The target is the RNA-binding protein KhpA from unclassified Candidatus Dependentiae: MIKDLVEYTIKKIVEEPEKVSVIETQEGKRIVLEVRVASVDVGKVIGKEGRTIKALRNMVSALSEKDSEFLLDVVEAK

Our starting binder is this nanobody, numbered sequentially along its chain: QVQLQESGGGLVQAGGSLRLSCAASGSIIKILATDWDRQAPGKQRELVATIFSDGATEYADSVKGRFTISRDNAKNTVYLQMNSLKPEDTAVYYCNADLLIGPRTILMYWGQGTQVTVSS

Computed backbone of the complex, before any changes:
Amino acid sequence: MIKDLVEYTIKKIVEEPEKVSVIETQEGKRIVLEVRVASVDVGKVIGKEGRTIKALRNMVSALSEKDSEFLLDVVEAK
Amino acid sequence: QVQLQESGGGLVQAGGSLRLSCAASGSIIKILATDWDRQAPGKQRELVATIFSDGATEYADSVKGRFTISRDNAKNTVYLQMNSLKPEDTAVYYCNADLLIGPRTILMYWGQGTQVTVSS
């Protein structure tokens, strides 16, 4: 659910949406959302001074349960 | 390994001050945004302050004028100066940050939390 919303949102802001994927894994009490994007799109996900990735993190926090911990990581797709 | 480590919590009387530190260690290219959050038992986690990579800051209304977030880039450390502390500031304080650790790799990290207790 949150994974799908993140994926949808990222696809709307990048140049190569076909290379976007979001992988959800459980690491202890934390849920890691690993966002994979094309090399050219990493900067778009970060945004100026990190404001876009912070906004994405705020969105995930707002949709998550009170005691849930989410990590939002961004890596280059191969 | 990259880590965030908080320090500076403790027990203080109302009206007192504490300075929390959030030190990032390891191979880090850039710290993008850093938050301080807090959570009291049985309450919702609250965003307290944010500092962005350009030095811009934002604060929750409940702490404006009393708390100051700042950064020392040479030490990869973010601080929360807490003045005029009140019992309602009692909580576990967490830092979290988005870290650029490779040219195209951004990982988000959380600290373990540090307890702040303000007695009346």
């Amino acid at each position: 659910m949150i994974k799908d919303l993140v994926e949808y949102t990222i696809k709307k802001i990048v140049e190569e949406p076909e290379k976007v994927s979001v992988i959800e894994t459980q690491e202890g009490k934390r849920i890691v959302l690993e966002v994979r994007v094309a090399s050219v799109d990493v900067g778009k996900v970060i945004g100026k001074e990190g404001r876009t990735i912070k906004a994405l993190r705020n969105m995930v926090s707002a949709l998550s349960e009170k005691d849930s911990e989410f990590l939002l990581d961004v890596v280059e797709a191969k | 390994q990259v880590q965030l480590q908080e320090s500076g919590g403790g027990l203080v009387q109302a009206g007192g001050s504490l300075r929390l530190s959030c030190a990032a260690s390891g191979s880090i290219i850039k710290i993008l945004a850093t938050d301080w959050d807090r959570q009291a038992p049985g309450k919702q986690r609250e965003l307290v302050a944010t500092i962005f990579s350009d030095g811009a800051t934002e604060y929750a209304d409940s702490v404006k004028g009393r708390f100051t977030i700042s950064r020392d880039n040479a030490k990869n450390t973010v601080y929360l100066q807490m003045n005029s502390l009140k019992p309602e500031d009692t909580a576990v304080y967490y830092c979290n940050a988005d870290l650029l650790i490779g040219p195209r790799t951004i990982l988000m990290y959380w600290g373990q939390g540090t307890q702040v207790t303000v007695s009346s």

All the structures and binding effects that follow come from computation, not measurement.

We begin with D35W+F52Q. The binder's D35, in CDR1, forms salt bridges with target K54 and R57, while F52, in CDR2, rests against target R51 and K54. Predicted binding is much weaker, and no reliable pose emerges. Losing a charge partner and an aromatic surface at the same basic patch is probably costly.

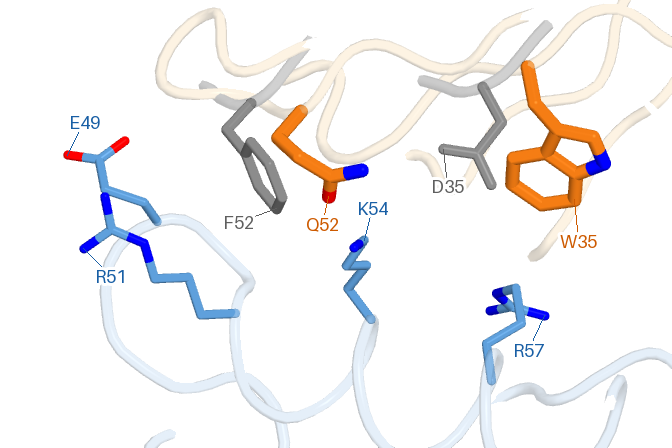
D35W+F52Q near target E49, R51, K54 and R57, with old side chains in gray, new ones in orange and target residues in blue. Only one of the repeated predictions is pictured each time, with dashes for its possible hydrogen bonds; the description keeps to bonds found in a majority of the models.

Next comes R104S+L107T, in CDR3. R104 lies against target S39, V42 and E76, and L107 against target D73. This variant has weaker predicted binding. Its placement is uncertain, but two smaller, polar side chains plausibly cover less of the target.

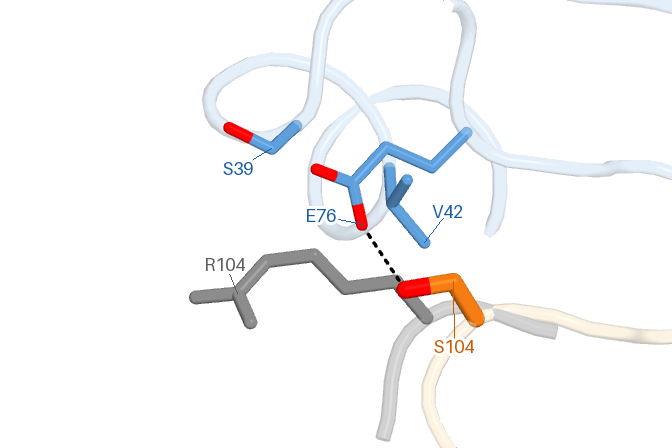
R104S beside target S39, V42 and E76.

F52S+S53K changes two neighbors in CDR2: the ring that meets target R51 and K54, and the serine that hydrogen-bonds to target E49. Predicted binding becomes far weaker, with no dependable pose. We can suspect both the missing ring and a new positive charge near the target's basic residues.

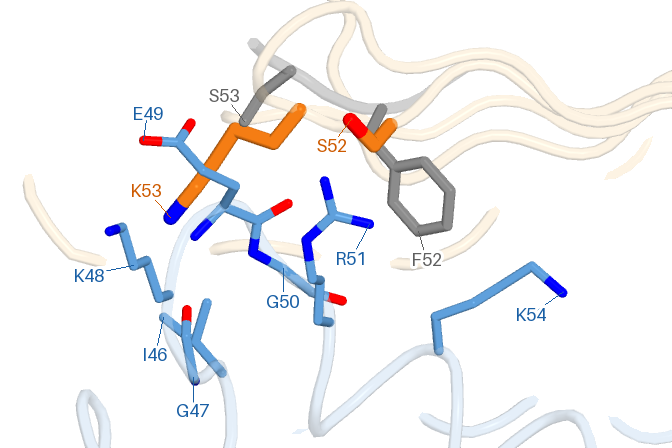
F52S+S53K laid onto the earlier pose, near target E49, G50, R51 and K54.

Now take N96K+D98L. Both original residues hold target R57, N96 through a hydrogen bond and D98 through packing and a salt bridge. The result is weaker predicted binding. There is no trustworthy structure to inspect, but removing an acid and adding a lysine seems a poor way to receive an arginine.

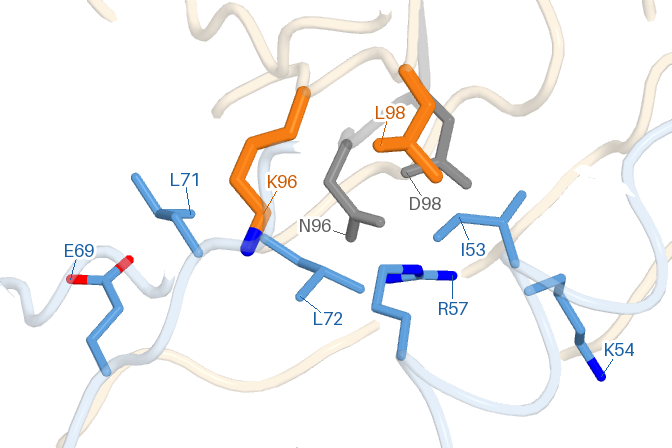
N96K+D98L with target R57 and its surroundings, including I53, K54 and L71.

In R104W+T105I, we replace the arginine lying on target S39, V42 and E76, and a threonine that only grazes target V74 and V75. Predicted binding is weaker. W104 keeps the same neighbors and adds a backbone hydrogen bond with target E76, I105 stays peripheral, and the backbone of binder D54 gains a bond to target E49. These contacts do not explain the decline.

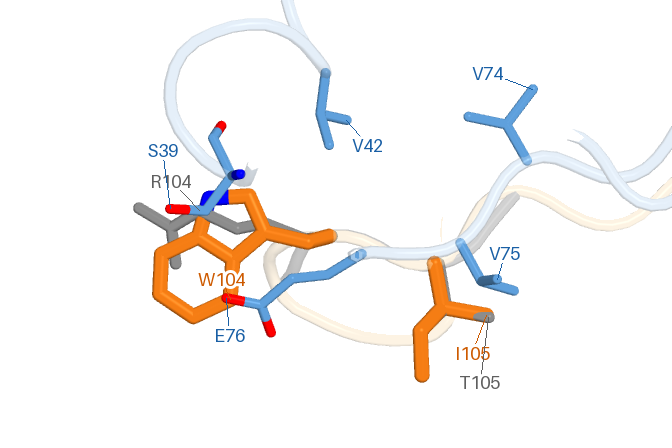
R104W+T105I alongside target S39, V42, V74, V75 and E76.

What about I29R+P103R? Neither binder residue has a lasting contact with the target. Predicted binding comes out weaker, and the pose is unresolved. Added positive charge or altered loop shape could be responsible.

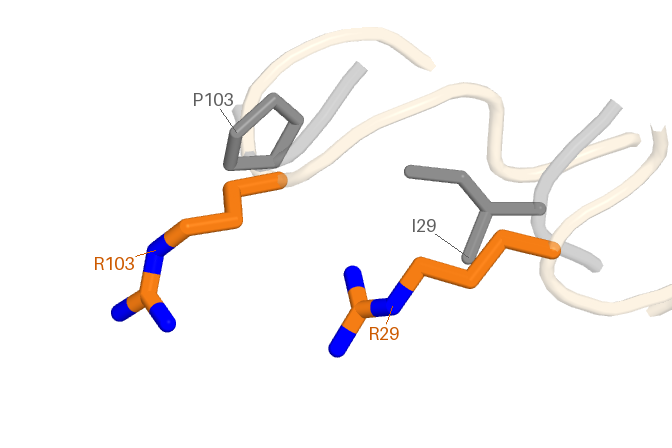
I29R+P103R, with no target residue close enough to draw.

N96Q+T105Y lengthens the amide that bonds to target R57 and replaces the threonine skimming target V74 and V75. Here predicted binding weakens. Q96 retains the bond, while Y105 settles on target V42 and I46 and makes a backbone hydrogen bond with V74. But the binder shifts: its L32 leaves target I46, and its R104 leaves target S39 and V42. The tyrosine may be competing for surface that was already covered.

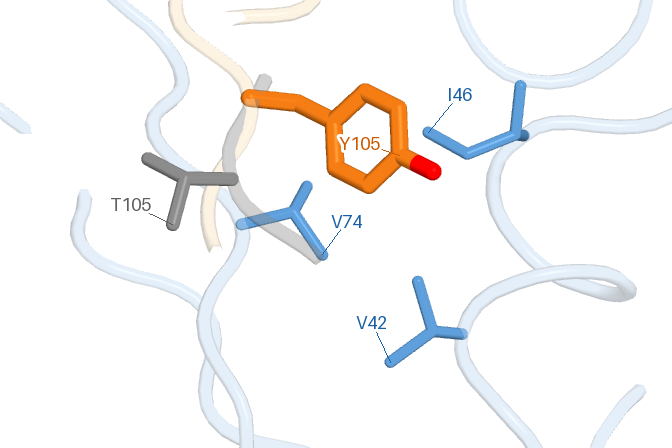
T105Y near target V42, I46 and V74, with the old binder laid onto the new pose.

We turn to R104P+I106E. R104 covers target S39, V42 and E76, while I106 sits among target I46, I53 and V74 and pairs with the backbone of V74. Predicted binding is weaker, and the variant cannot be placed with confidence. A carboxylate probably suits that hydrophobic patch poorly, and proline may also distort the loop.

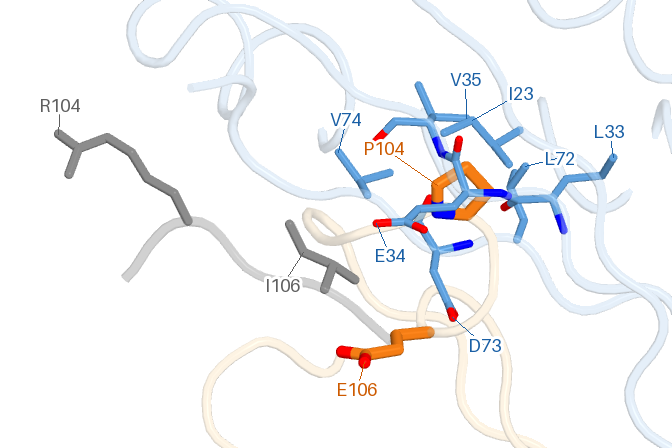
R104P+I106E laid onto the earlier pose, with target residues including L33, V35, L72 and V74.

D54Y+D98E alters two binder acids. D54 touches target E49 and forms a salt bridge with R51, and D98 pairs with target R57. We get much weaker predicted binding and no settled pose. Tyrosine cannot make the first salt bridge, and glutamate may be too long to fit the second well.

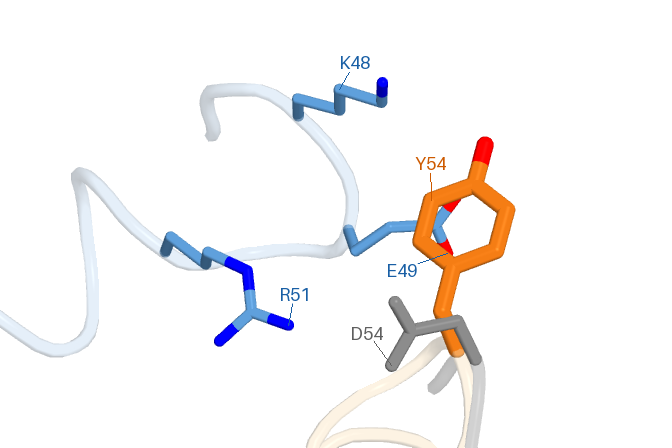
D54Y laid onto the earlier pose, beside target K48, E49 and R51.

Consider D35E+M108L. D35 bridges target K54 and R57, while M108 contacts target R57, L71 and L72 and bonds to D73 through its backbone. Predicted binding is far weaker, without a reliable pose. Both replacements preserve chemical character, which suggests that reach or shape matters at one or both sites.

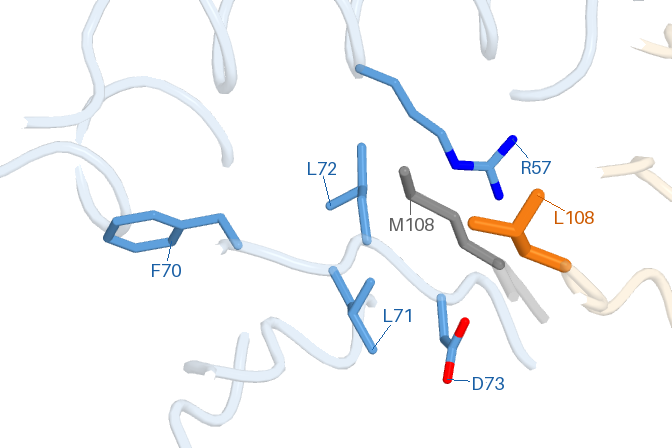
M108L beside target R57 and F70 through D73.

D98Y+M108L combines that same methionine replacement with a change to the other acid on target R57. For this pair, predicted binding is weaker. Y98 lies against target I53 and R57 and bonds to the backbone of L72, but the salt bridge is gone, and L108 no longer packs against target L72. Binder L32 and I106 also lose hydrophobic contacts. New framework bonds to target K66 and E69 apparently do not compensate.

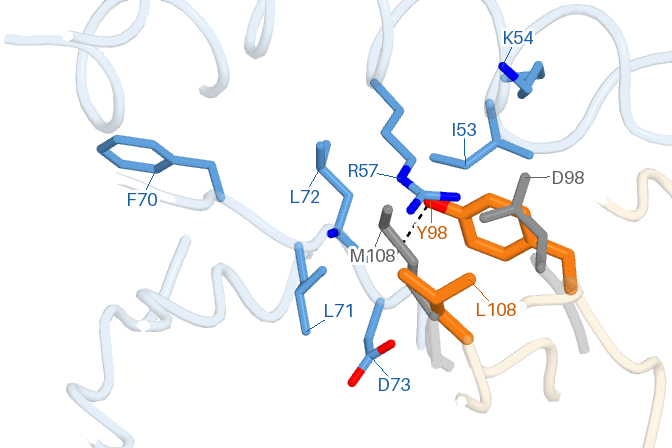
D98Y+M108L among target I53, K54, R57, L71 and L72.

Over in CDR1, we have L32Y+A33L. L32 touches target I46, while A33 only brushes target K54 and R57. Predicted binding is essentially unchanged. Y32 reaches target I46 and G50, and L33 meets target G50 and K54, but binder I106 loses its packing against target I53 and V74. The gains and losses may cancel, and the starting design remains the running best.

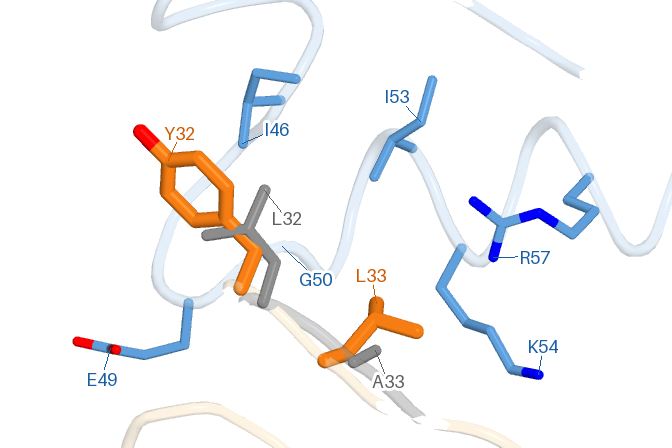
L32Y+A33L near target I46, G50, K54 and R57.

D35K+S53F reverses the charge facing target K54 and R57 and removes the hydroxyl beside target E49. This gives much weaker predicted binding, with the pose left uncertain. Repulsion between positive charges is a likely contributor, though we cannot separate it from the serine's loss.

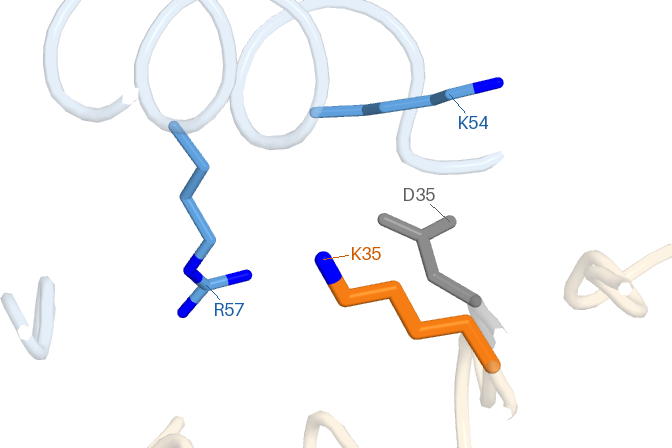
D35K facing target K54 and R57.

L32I+I106L exchanges two side chains for their isomers. L32 contacts target I46, and I106 occupies the patch formed by target I46, I53 and V74. Predicted binding is much stronger, and both replacements enter the running best. L106 keeps the same partners and backbone bond, while I32 makes only glancing contact. In the framework, G42 gains a hydrogen bond to target K66, and W110 meets target R30. Different branching may let the binder seat better, but we cannot credit either replacement alone.

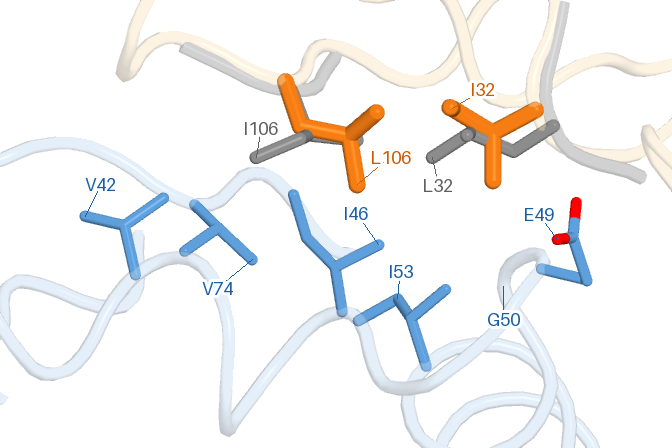
L32I+I106L around target I46, G50, I53 and V74.

From this new running best comes N96D+R104V. N96 bonds to target R57, and R104 now hydrogen-bonds to target S39 as well as lying against S39, V42 and E76. Predicted binding turns far weaker. Both new residues hardly reach the target, the pose moves, and binder L106 loses its backbone bond with target V74. Valine may be too short to support this end of the loop, and the new acid forms no salt bridge with target R57.

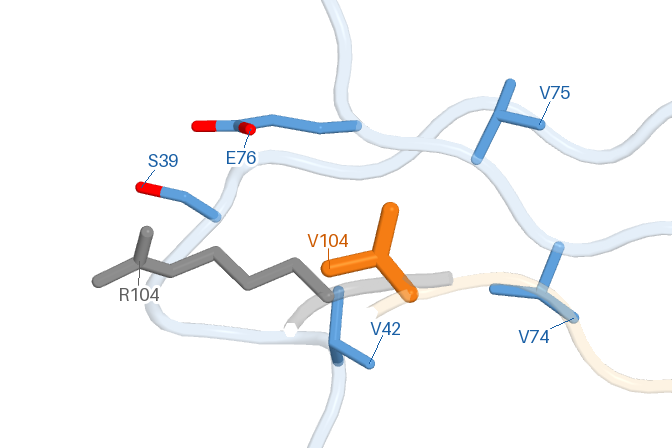
R104V with target S39, V42 and V74 through E76.

F52D+N96D puts acids in place of the ring on target R51 and K54 and the amide on target R57. The outcome is much weaker predicted binding. D52 does form a salt bridge with target K54, but the binder shifts and its D35 loses that same partner. D96 merely grazes target R30. Extra acids seem to disrupt the existing charge network.

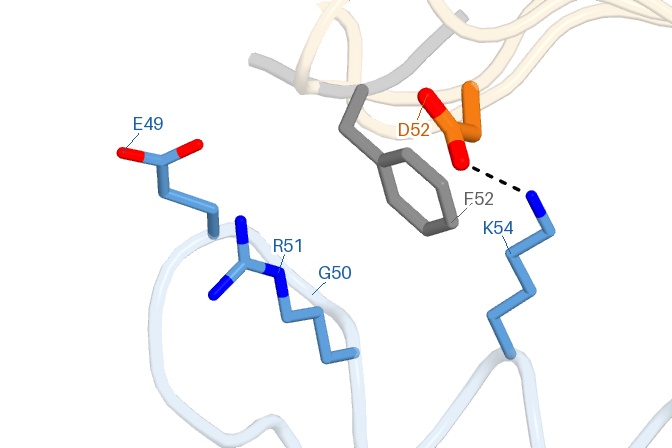
F52D near target E49, G50, R51 and K54.

With L106F+L107S, we change the leucine on target I46, I53 and V74 and its neighbor on target D73. Predicted binding is far weaker than for the running best. F106 keeps the same contacts, but S107 scarcely reaches target D73, and binder D98 switches its salt bridge from target R57 to K54. Extra bulk at 106, lost support at 107, or both may reposition the loop.

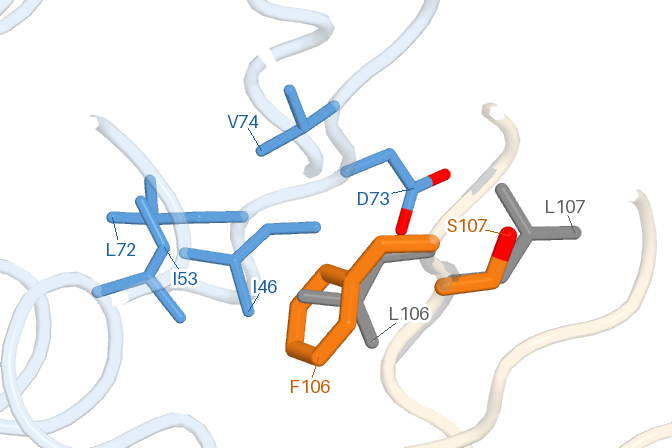
L106F+L107S against target I46, I53, D73 and V74.

A33W+M108L replaces an alanine at the edge of target R57 and the methionine spanning target R57, L71 and L72. This variant shows much weaker predicted binding. W33 lies against target G50 and K54, L108 retains only target R57, and binder D35 loses its salt bridge to that arginine. The tryptophan may crowd D35 while the leucine lets go of the target strand.

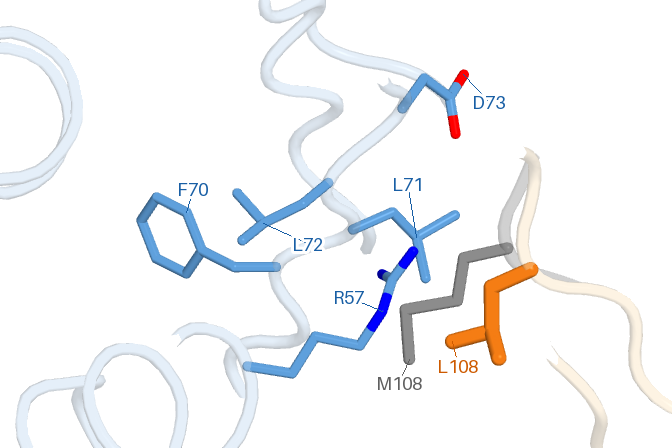
M108L near target R57, L71, L72 and D73.

Now consider R104Y+M108N. R104 contacts target S39, V42 and E76, and M108 contacts target R57, L71, L72 and D73. Predicted binding is much stronger, making this the running best. Y104 keeps the packing and adds a backbone hydrogen bond with target E76. N108 gives up target R57 but holds the strand and adds a bond to the backbone of target L72. Binder S53 engages target E49 more closely, although N96 loses its bond to target R57. Better pairing along the strand is a plausible reason. Still, W104 made the same backbone bond in a variant with weaker predicted binding, so that bond alone is no guarantee.

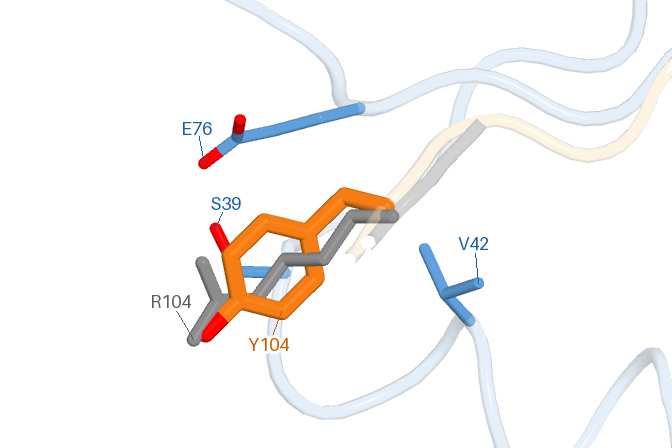
R104Y beside target S39, V42 and E76.

The best design overall therefore carries L32I+R104Y+I106L+M108N, with a confidently modelled interface and much stronger predicted binding than the start: QVQLQESGGGLVQAGGSLRLSCAASGSIIKIIATDWDRQAPGKQRELVATIFSDGATEYADSVKGRFTISRDNAKNTVYLQMNSLKPEDTAVYYCNADLLIGPYTLLNYWGQGTQVTVSS

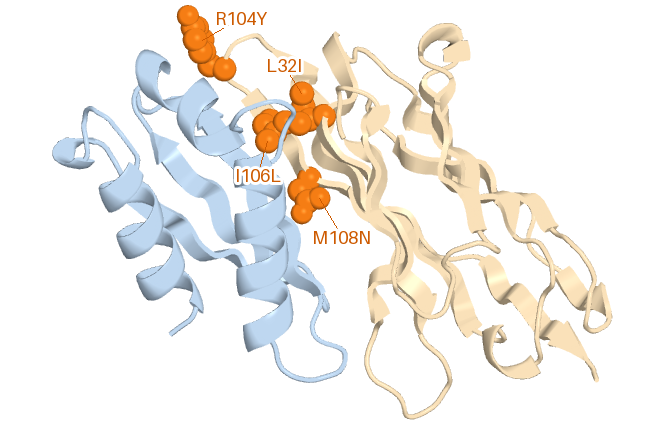
The final complex, with the target in pale blue, the binder in pale orange and the side chains of L32I+R104Y+I106L+M108N as orange spheres.

So what does KhpA want from a binder? The predictions favor a CDR3 that follows the target strand from L71 to E76 and hydrogen-bonds to its backbone. In the best combination, the binder offers tyrosine at 104 against target S39 and V42, leucine at 106 in the hydrophobic patch of target I46, I53 and V74, leucine at 107 over target D73, and asparagine at 108 beside target L72. Isoleucine at binder position 32 accompanies them, though it makes little contact.

At the target's basic patch of R51, K54 and R57, the predictions favor keeping the binder's short acids D35, D54 and D98, along with the ring of F52 and the small, polar S53 that bonds to target E49. They argue against disturbing those salt bridges, adding acids at binder positions 52 and 96, introducing positive charges into the loops, shrinking 104 or 107, placing a charge or a ring at 106, or using leucine at 108. Because every variant changes two residues at once, these preferences are firmer for the combinations than for any single replacement.